# Nanobody designs against a Nocardioides nuclear transport factor 2 family protein

Target, a nuclear transport factor 2 family protein from Nocardioides: MTDLPPDLLPDLPPVVAAYVAADAGTDLDAFVALFAETAVVVDDGRTFSGREGVRSWKAQTTSEFTYETSLVSHERLAAGQHRVVGHLTGDFPGGEVDLTYTFVIAEEVIERLEIDA

Starting nanobody binder, numbered sequentially along the chain: QVQLVESGGGLVQAGGSLRLSCAASGNIRSIKVMGWYRQTPGSQRELVATIMLTRNNPAGNTNYVDSVKGRFTISGDNAKNTVYLQMSSLKPEDTAVYYCNLVSLNISVGRSDEYWGQGTQVTVSS

Computed backbone of the complex, before any changes:
């Protein structure tokens, strides 16, 4: 066991915990279902729009690296807007990195996700 | 498509110093590991030093091969996508072609892209 469960962070929306769990899994349909039909993902400045865009983005996933994500901080920026920092460890070059996730959540689904470092 | 351009190599006497630079251009991700490798004729490239550069850690996480610790310092300028290797107390065994390396990381989808420079010669005379 290398990560604390995401529900140990105060006031973390359940869909953020679901995102981390689904990201680690292999069920692409379940992953995409976490997002609104009009959702937008911005990954390192690259934009993927709608569930079709989210599916295309996640479908790029390869097995080149394995990693585990520990959510280490959470800040509510506004109603429905959350900044989460995840500490990732794995067999990628450098071995560890912190990613900043900015979630916009409405009606318990992800409307917008921005991932940055 | 990323290009790496090294500079700063040359001939120096033992005990001297050189500063290598490597500037990256093109479509570069914000998460990257840059570094220097060196190669002598008849040998494989060996790691010298690396630095992981992100916006949130602009000082970077560094690693060095044992033989250069205390003599070489790697640093980066993330805004310019540039890495430097300050080499001090140079020894003849540091003579090699030094290659810049960049590994661009998309951790979210588990992909990397690796790029190499053309190399710059460092020659340390006794």
């Amino acid at each position: 066991m290398t990560d604390l469960p995401p529900d140990l962070l105060p006031d973390l929306p359940p869909v953020v915990a679901a995102y981390v769990a689904a990201d680690a899994g292999t069920d692409l349909d379940a992953f995409v279902a976490l997002f609104a039909e009009t959702a937008v993902v911005v990954d390192d400045g690259r934009t993927f729009s709608g569930r079709e865009g989210v599916r295309s983005w996640k479908a790029q996933t390869t097995s080149e690296f394995t990693y585990e994500t520990s959510l280490v901080s959470h800040e509510r920026l506004a109603a429905g807007q959350h900044r989460v920092v995840g500490h990732l460890t794995g067999d990628f070059p450098g071995g560890e990195v912190d990613l900043t996730y900015t979630f916009v959540i409405a009606e318990e689904v992800i409307e917008r996700l921005e991932i940055d470092a | 498509q990323v290009q790496l351009v090294e500079s700063g190599g040359g001939l120096v006497q033992a005990g001297g110093s050189l500063r290598l630079s490597c500037a990256a251009s093109g479509n570069i991700r914000s998460i990257k590991v840059m570094g220097w490798y060196r190669q002598t004729p008849g040998s494989q490239r060996e790691l010298v030093a690396t630095i992981m550069l992100t916006r949130n850690n602009p000082a970077g996480n560094t690693n060095y091969v044992d033989s250069v610790k205390g003599r070489f310092t790697i640093s980066g300028d993330n805004a310019k996508n540039t890495v430097y290797l300050q080499m001090s107390s140079l020894k003849p065994e540091d003579t090699a072609v030094y290659y810049c390396n960049l590994v661009s990381l998309n951790i979210s989808v588990g992909r990397s892209d690796e790029y190499w420079g053309q190399g710059t010669q460092v020659t340390v005379s006794s």

All structures and binding effects described here are computed, not measured.

## 1. Val33Thr and Ser108Arg

In the binder's CDR1, Val33 rests against target Pro93, while Ser108 in CDR3 only grazes a patch around target Asp43 and Trp57. Judged against the starting baseline, Val33Thr with Ser108Arg confers little change in predicted binding. Arg108 meets Trp57, but Thr33 nearly loses Pro93, and CDR3 gives up hydrogen bonds to target Thr62 and Glu64. Gains and losses may cancel. Neither replacement is kept.

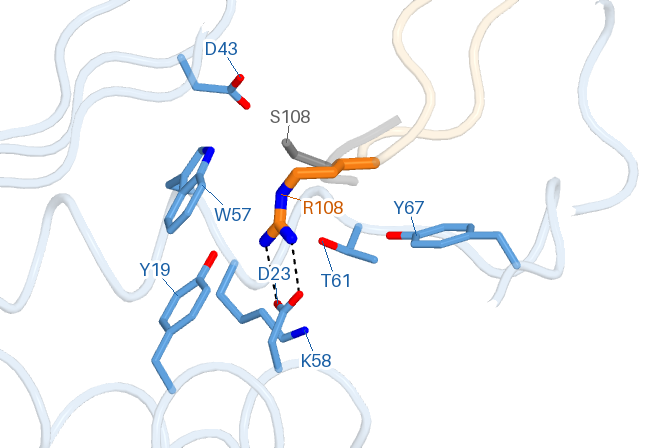
Ser108Arg near Asp23, Asp43 and Trp57, with the old side chain gray, the new one orange and target residues blue. Only one of the repeated predictions is pictured each time, with dashes for its possible hydrogen bonds; a bond that most other predictions lack is treated as absent in the text.

## 2. Arg29Asn

Arg29 in CDR1 forms a salt bridge with target Asp44 but also lies against the like-charged target Arg46. With Arg29Asn in place, the modelled binder plausibly binds about the same. Asn29 hydrogen bonds to Arg46, and relief from repulsion may offset the lost bridge. The baseline stands.

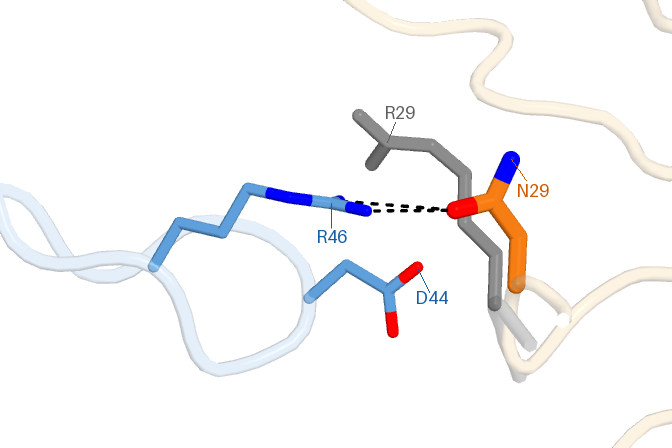
Arg29Asn beside target Asp44 and Arg46.

## 3. Ser30Gln

Ser30 in CDR1 hydrogen bonds to target Asp44 through both backbone and side chain. Ser30Gln renders the binder more potent in predicted binding. Gln30 retains the backbone bond, and its longer side chain reaches the backbone of target Ala117, probably helping tie CDR1 to both parts of the site. This design becomes the baseline.

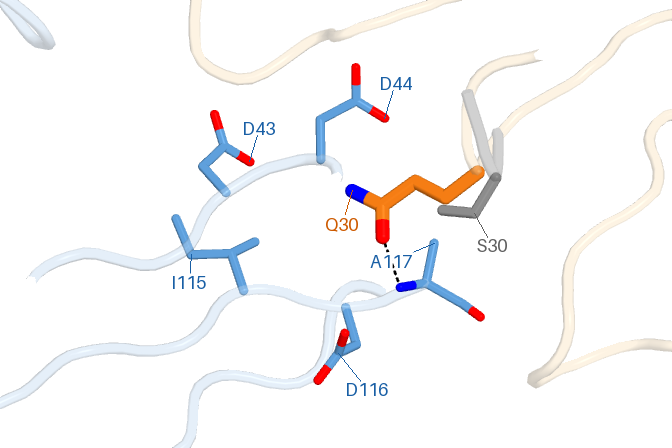
Ser30Gln with target Asp44, Asp116 and Ala117.

## 4. Arg29Phe

In the baseline, binder Arg29 still touches target Asp44 and pairs with its charge. With Arg29Phe, predicted binding improves. Phe29 lies against Asp44, binder Gln30 adds contact with Asp44 and a hydrogen bond to target Asp116, and binder Ile31 picks up target Val97 as binder Ile107 loses it. Since asparagine brought no gain, a snugger CDR1 seems a likelier reason than charge removal alone. Phe29 is carried forward.

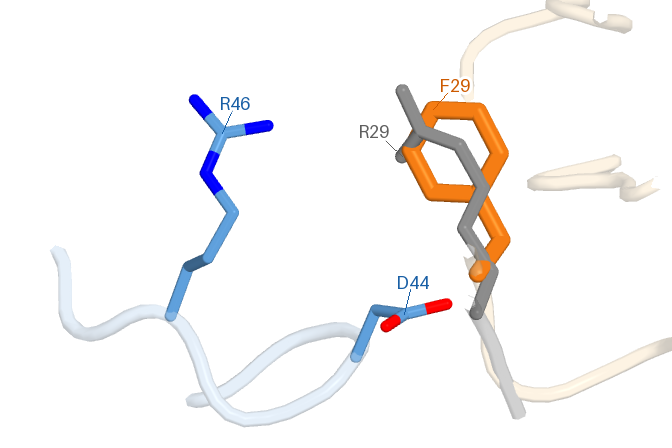
Arg29Phe next to target Asp44 and Arg46.

## 5. Asn56Asp and Gly110Leu

Asn56 in CDR2 hydrogen bonds to target Thr100 and Ala117, and Gly110 in CDR3 bonds through its backbone to target Thr62. Together, Asn56Asp and Gly110Leu disfavor binding in the model. Leu110 gains contact with target Thr61, Phe65 and Tyr67, but Asp56 retains only the backbone bond to Ala117. Losing the amide's hydrogen bond donor may be costly, though the effects cannot be separated. Both are dropped.

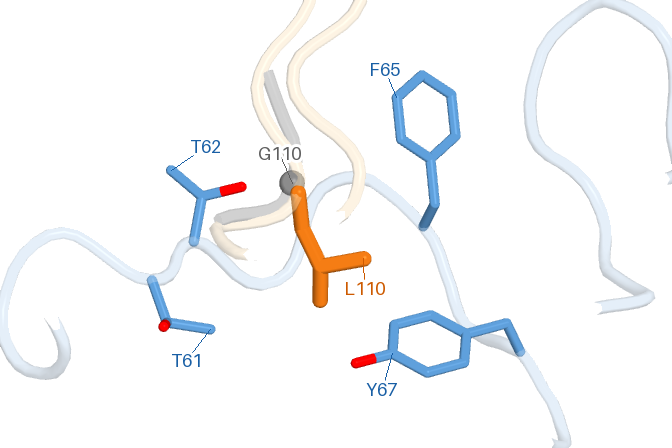
Gly110Leu among target Thr61, Thr62, Phe65 and Tyr67.

## 6. Ile107Glu

Ile107 in CDR3 nestles among target Tyr67, Leu88 and Phe92. Against the baseline, Ile107Glu confers greatly diminished predicted binding. The binder adopts a different pose, with Glu107 just brushing target Ala33. The hydrophobic pocket probably cannot accommodate a carboxylate stripped of water. Ile107 stays.

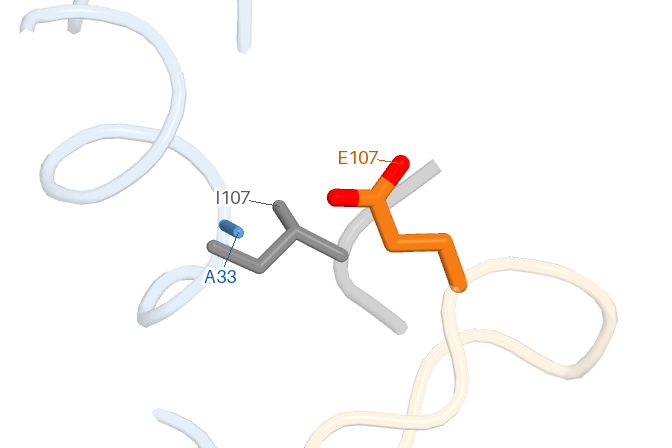
Ile107Glu near target Ala33, with the old binder laid onto the new pose.

## 7. Phe29His and Met52Ser

Binder Phe29 touches target Asp44, and Met52 in CDR2 covers target Gly94 and Val97. With Phe29His and Met52Ser in place, the binder is predicted to bind far worse. His29 still meets Asp44 and adds a hydrogen bond, whereas Ser52 hardly reaches Gly94, and binder Gln30 loses its bond to target Asp116. Lost nonpolar cover at 52 is a plausible cause, but neither replacement is tested alone. The baseline is unchanged.

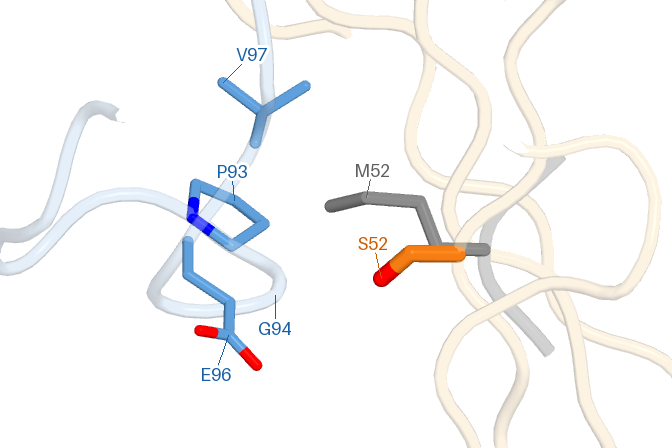
Met52Ser facing target Pro93, Gly94 and Val97.

## 8. Val109Thr and Gly110Arg

In CDR3, Val109 leans on target Gln60, and both it and Gly110 make backbone hydrogen bonds to target Thr62. Val109Thr with Gly110Arg renders the binder more potent, by prediction. Thr109 keeps valine's contacts. Arg110 stretches along target Thr61, Phe65 and Tyr67 and bonds to the backbone of target Asp23, despite the positive target Lys58 nearby. Binder Ile107 also gains target Phe65 and Leu99. These additions seem to outweigh some lost CDR1 contacts, and the pair enters the baseline.

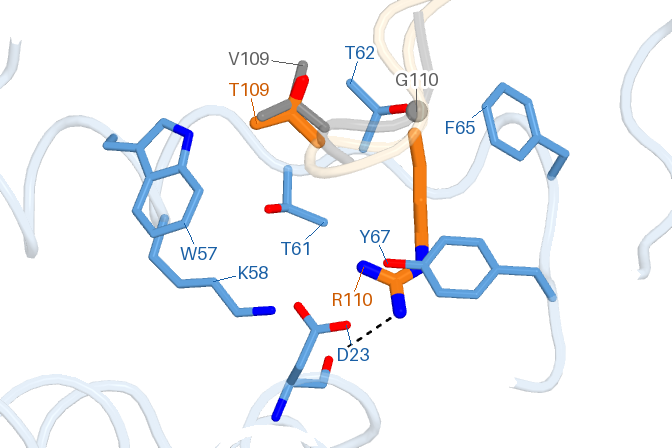
Gly110Arg and Val109Thr with target Asp23, Thr61, Thr62, Phe65 and Tyr67.

## 9. Arg111Tyr

Arg111 in CDR3 touches target Gln60 and Thr62, hydrogen bonding to the former. Under Arg111Tyr, computed binding persists essentially unchanged. Tyr111 keeps only the Thr62 contact, suggesting that the Gln60 bond adds little. The baseline retains Arg111.

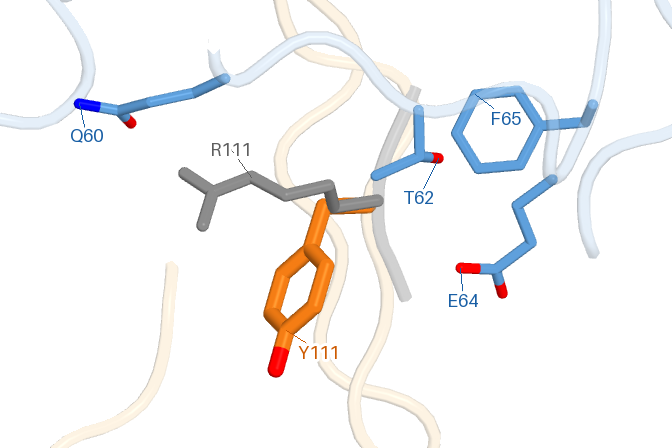
Arg111Tyr beside target Gln60 and Thr62.

## 10. Leu105Arg

Leu105 in CDR3 sits against target Pro93. Leu105Arg strongly disfavors predicted binding. The model finds no reliable placement for the binder, so new contacts cannot be read. A long, charged side chain likely suits this nonpolar loop surface poorly. Leu105 is retained.

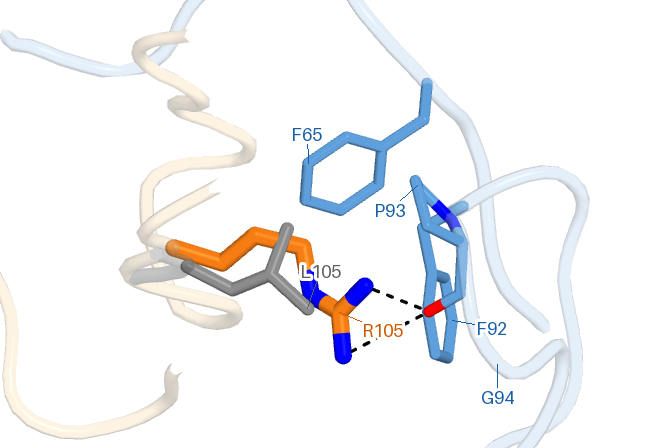
Leu105Arg with target Phe65, Phe92 and Pro93.

## 11. Val33Ile and Thr54Ile

Binder Val33 contacts target Pro93, while Thr54 in CDR2 touches target Ala117 and hydrogen bonds to its backbone. Relative to the baseline, Val33Ile with Thr54Ile confers diminished predicted binding. Both isoleucines keep the nonpolar contacts, but the hydroxyl's bond disappears, as do the bonds from binder Arg55 to Ala117 and binder Asn56 to target Thr100. CDR2 may be unseated, although either replacement could be responsible. Neither is kept.

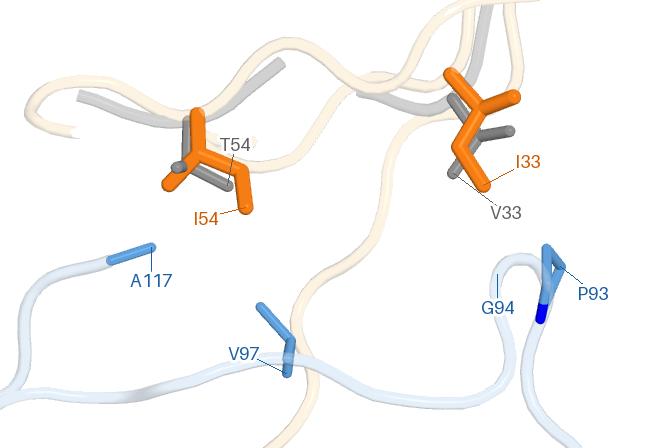
Thr54Ile and Val33Ile with target Pro93, Val97 and Ala117.

## 12. Arg110Gly

Binder Arg110 runs past target Thr61, Phe65 and Tyr67 to the backbone of Asp23. With Arg110Gly in place and Thr109 retained, the modelled binder plausibly binds worse. Gly110 holds only the backbone bond to target Thr62, and binder Ile107 loses target Phe65 and Leu99. This reversal isolates a contribution from arginine, which apparently both makes contacts and helps seat the loop. Arg110 stays.

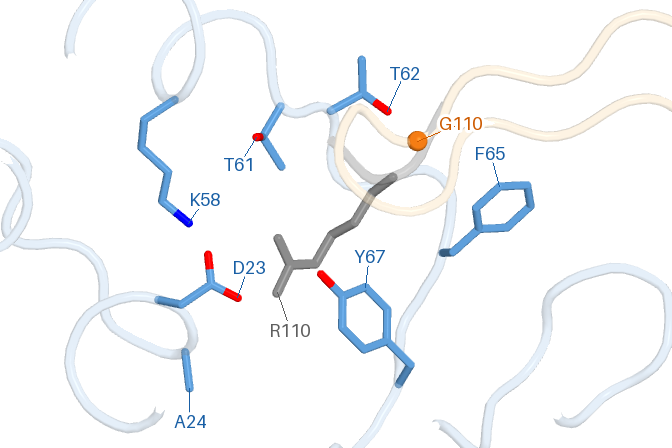
Arg110Gly with target Asp23, Thr61, Phe65 and Tyr67.

## 13. Ser108Arg

Binder Ser108 now hydrogen bonds to target Asp43. Ser108Arg renders the binder neither more nor less potent in the prediction. Arg108 forms a salt bridge with target Asp23, bonds to Thr61 and touches Trp57, Ile115 and the like-charged Lys58. Binder Arg110 meanwhile loses its Asp23 bond, so the arginines may simply compete for one partner. The replacement is not adopted.

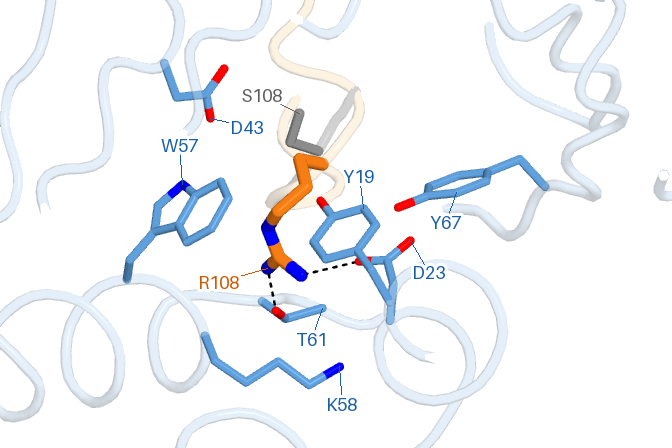
Ser108Arg among target Asp23, Asp43, Trp57 and Lys58.

## 14. Ile31Arg

Ile31 in CDR1 lies against target Ala117. With Ile31Arg, predicted binding deteriorates sharply. Arg31 meets target Val97 instead, and binder Val33, Met52 and Thr54 lose their nonpolar contacts with target Pro93, Val97 and Ala117, respectively. A bulky charge here probably pries CDR1 and CDR2 from the surface. The baseline keeps Ile31.

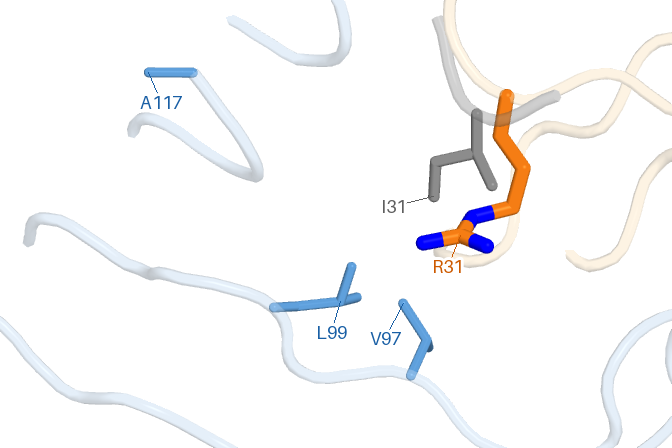
Ile31Arg near target Val97, Leu99 and Ala117.

## 15. Arg55His

Arg55 in CDR2 makes a salt bridge with target Asp116 and a backbone hydrogen bond with target Ala117. Arg55His has a roughly neutral influence on modelled binding. His55 preserves the backbone bond without the bridge, implying that the charge pair is dispensable. The baseline stands.

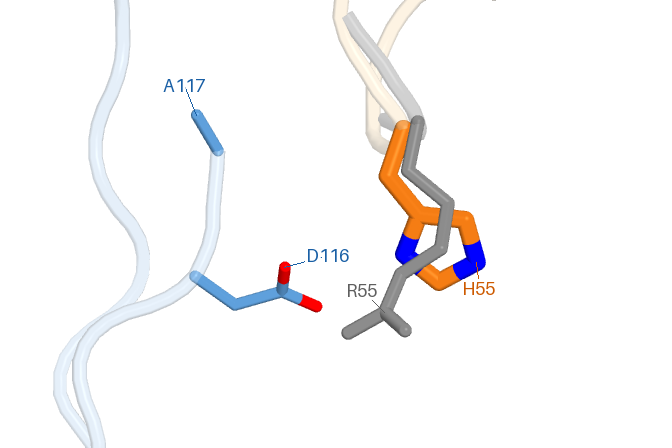
Arg55His beside target Asp116 and Ala117.

## 16. Asn106Asp and Ile107Phe

In CDR3, Asn106 hydrogen bonds to target Asp43, and Ile107 fills the pocket of target Phe65, Tyr67, Phe92, Val97 and Leu99. Judged against the baseline, Asn106Asp with Ile107Phe confers weaker predicted binding. Asp106 pairs with target Arg46 but sits near the like-charged Asp43. Phe107 additionally reaches target Leu88, while binder Phe29 and Leu105 lose target Asp44 and Pro93, respectively. Repulsion, crowding or both could be at work. Both replacements are dropped.

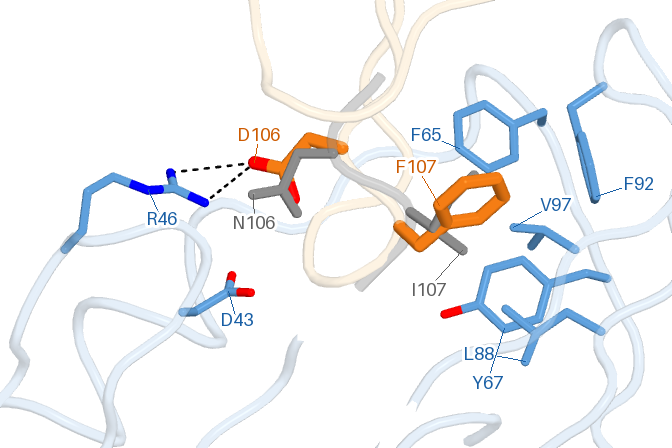
Ile107Phe and Asn106Asp with target Asp43, Arg46, Tyr67, Leu88 and Phe92.

## 17. Ser108Thr

The hydroxyl of binder Ser108 bonds to target Asp43. With Ser108Thr in place, the binder is expected to bind about the same. Thr108 preserves that bond and touches target Ile115, but binder Ile107 loses target Leu99 and binder Arg110 loses target Asp23. The exchange appears even, and Ser108 remains.

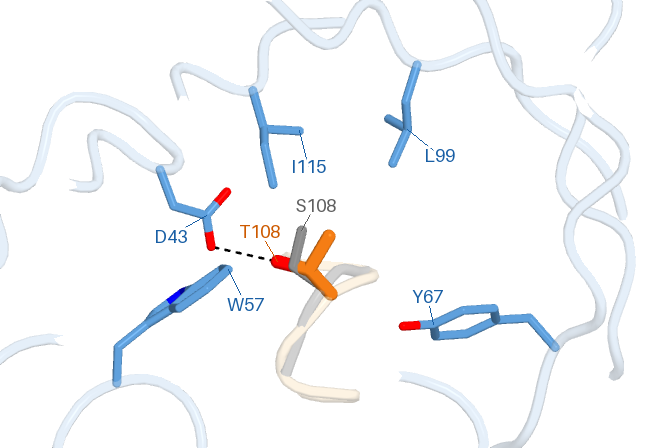
Ser108Thr with target Asp43, Leu99 and Ile115.

## 18. Arg110Met

Binder Arg110 combines contact along target Thr61, Phe65 and Tyr67 with a hydrogen bond to the Asp23 backbone. Arg110Met renders the binder less potent in predicted binding. Met110 covers much the same surface but lacks the Asp23 bond, and binder Ser108 loses its bond to target Asp43. Together with the glycine result, this suggests that arginine's polar tip matters and nonpolar bulk cannot stand in for it. Arg110 is kept.

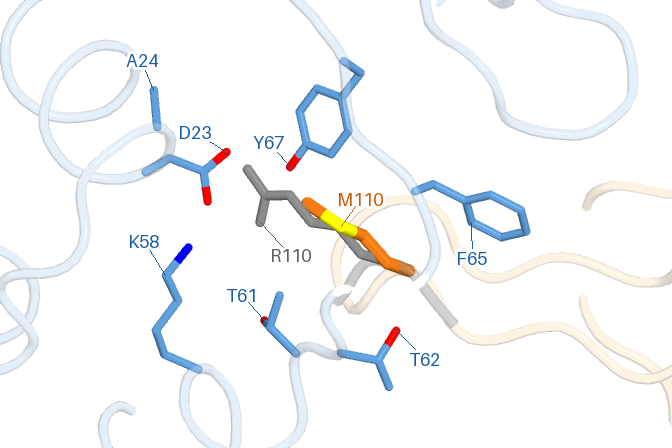
Arg110Met among target Asp23, Thr61, Phe65 and Tyr67.

## The best design and what the target favors

Design 8 is the best overall, carrying Arg29Phe, Ser30Gln, Val109Thr and Gly110Arg. It is predicted to bind far better than the starting nanobody, with a confidently modelled interface.

Its sequence: QVQLVESGGGLVQAGGSLRLSCAASGNIFQIKVMGWYRQTPGSQRELVATIMLTRNNPAGNTNYVDSVKGRFTISGDNAKNTVYLQMSSLKPEDTAVYYCNLVSLNISTRRSDEYWGQGTQVTVSS

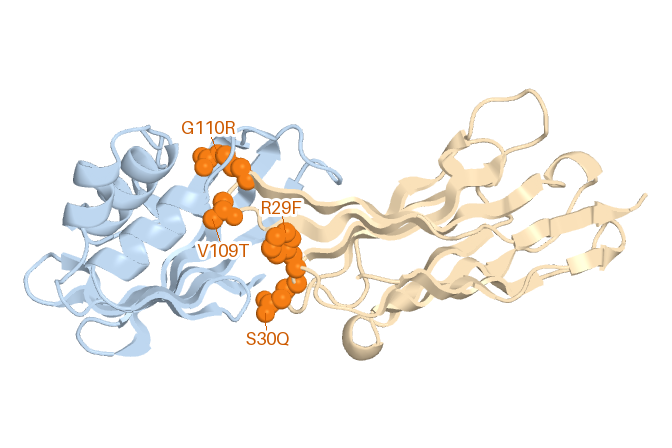
The whole final complex, with the target pale blue, the binder pale orange and side chains that differ from the start as orange spheres.

The predictions favor a nonpolar core: binder Ile107 in the target's pocket of Phe65, Tyr67, Phe92, Val97 and Leu99, binder Leu105 on target Pro93, and binder Ile31 on target Ala117. The charged replacement tried at each position is predicted to be very damaging. Binder Met52 probably belongs to this core too, though it changes only as part of a pair.

Around the core, the models favor arginine at binder position 110, lying along the target's aromatic rings and donating a hydrogen bond to its Asp23 backbone. Beside target Asp44 they favor phenylalanine at 29 and glutamine at 30. Thr109 is carried along with no demonstrated benefit of its own.

Backbone hydrogen bonds to target Thr62 and Ala117 seem worth preserving, as do the neutral polar binder residues Thr54, Asn56 and Asn106, although the evidence for these side chains comes from paired replacements. Binder positions 55, 108 and 111 tolerate the alternatives tried. Overall, the predictions give little reward for salt bridges at the rim, and favor keeping charge out of the core and adding contacts that leave neighboring ones intact.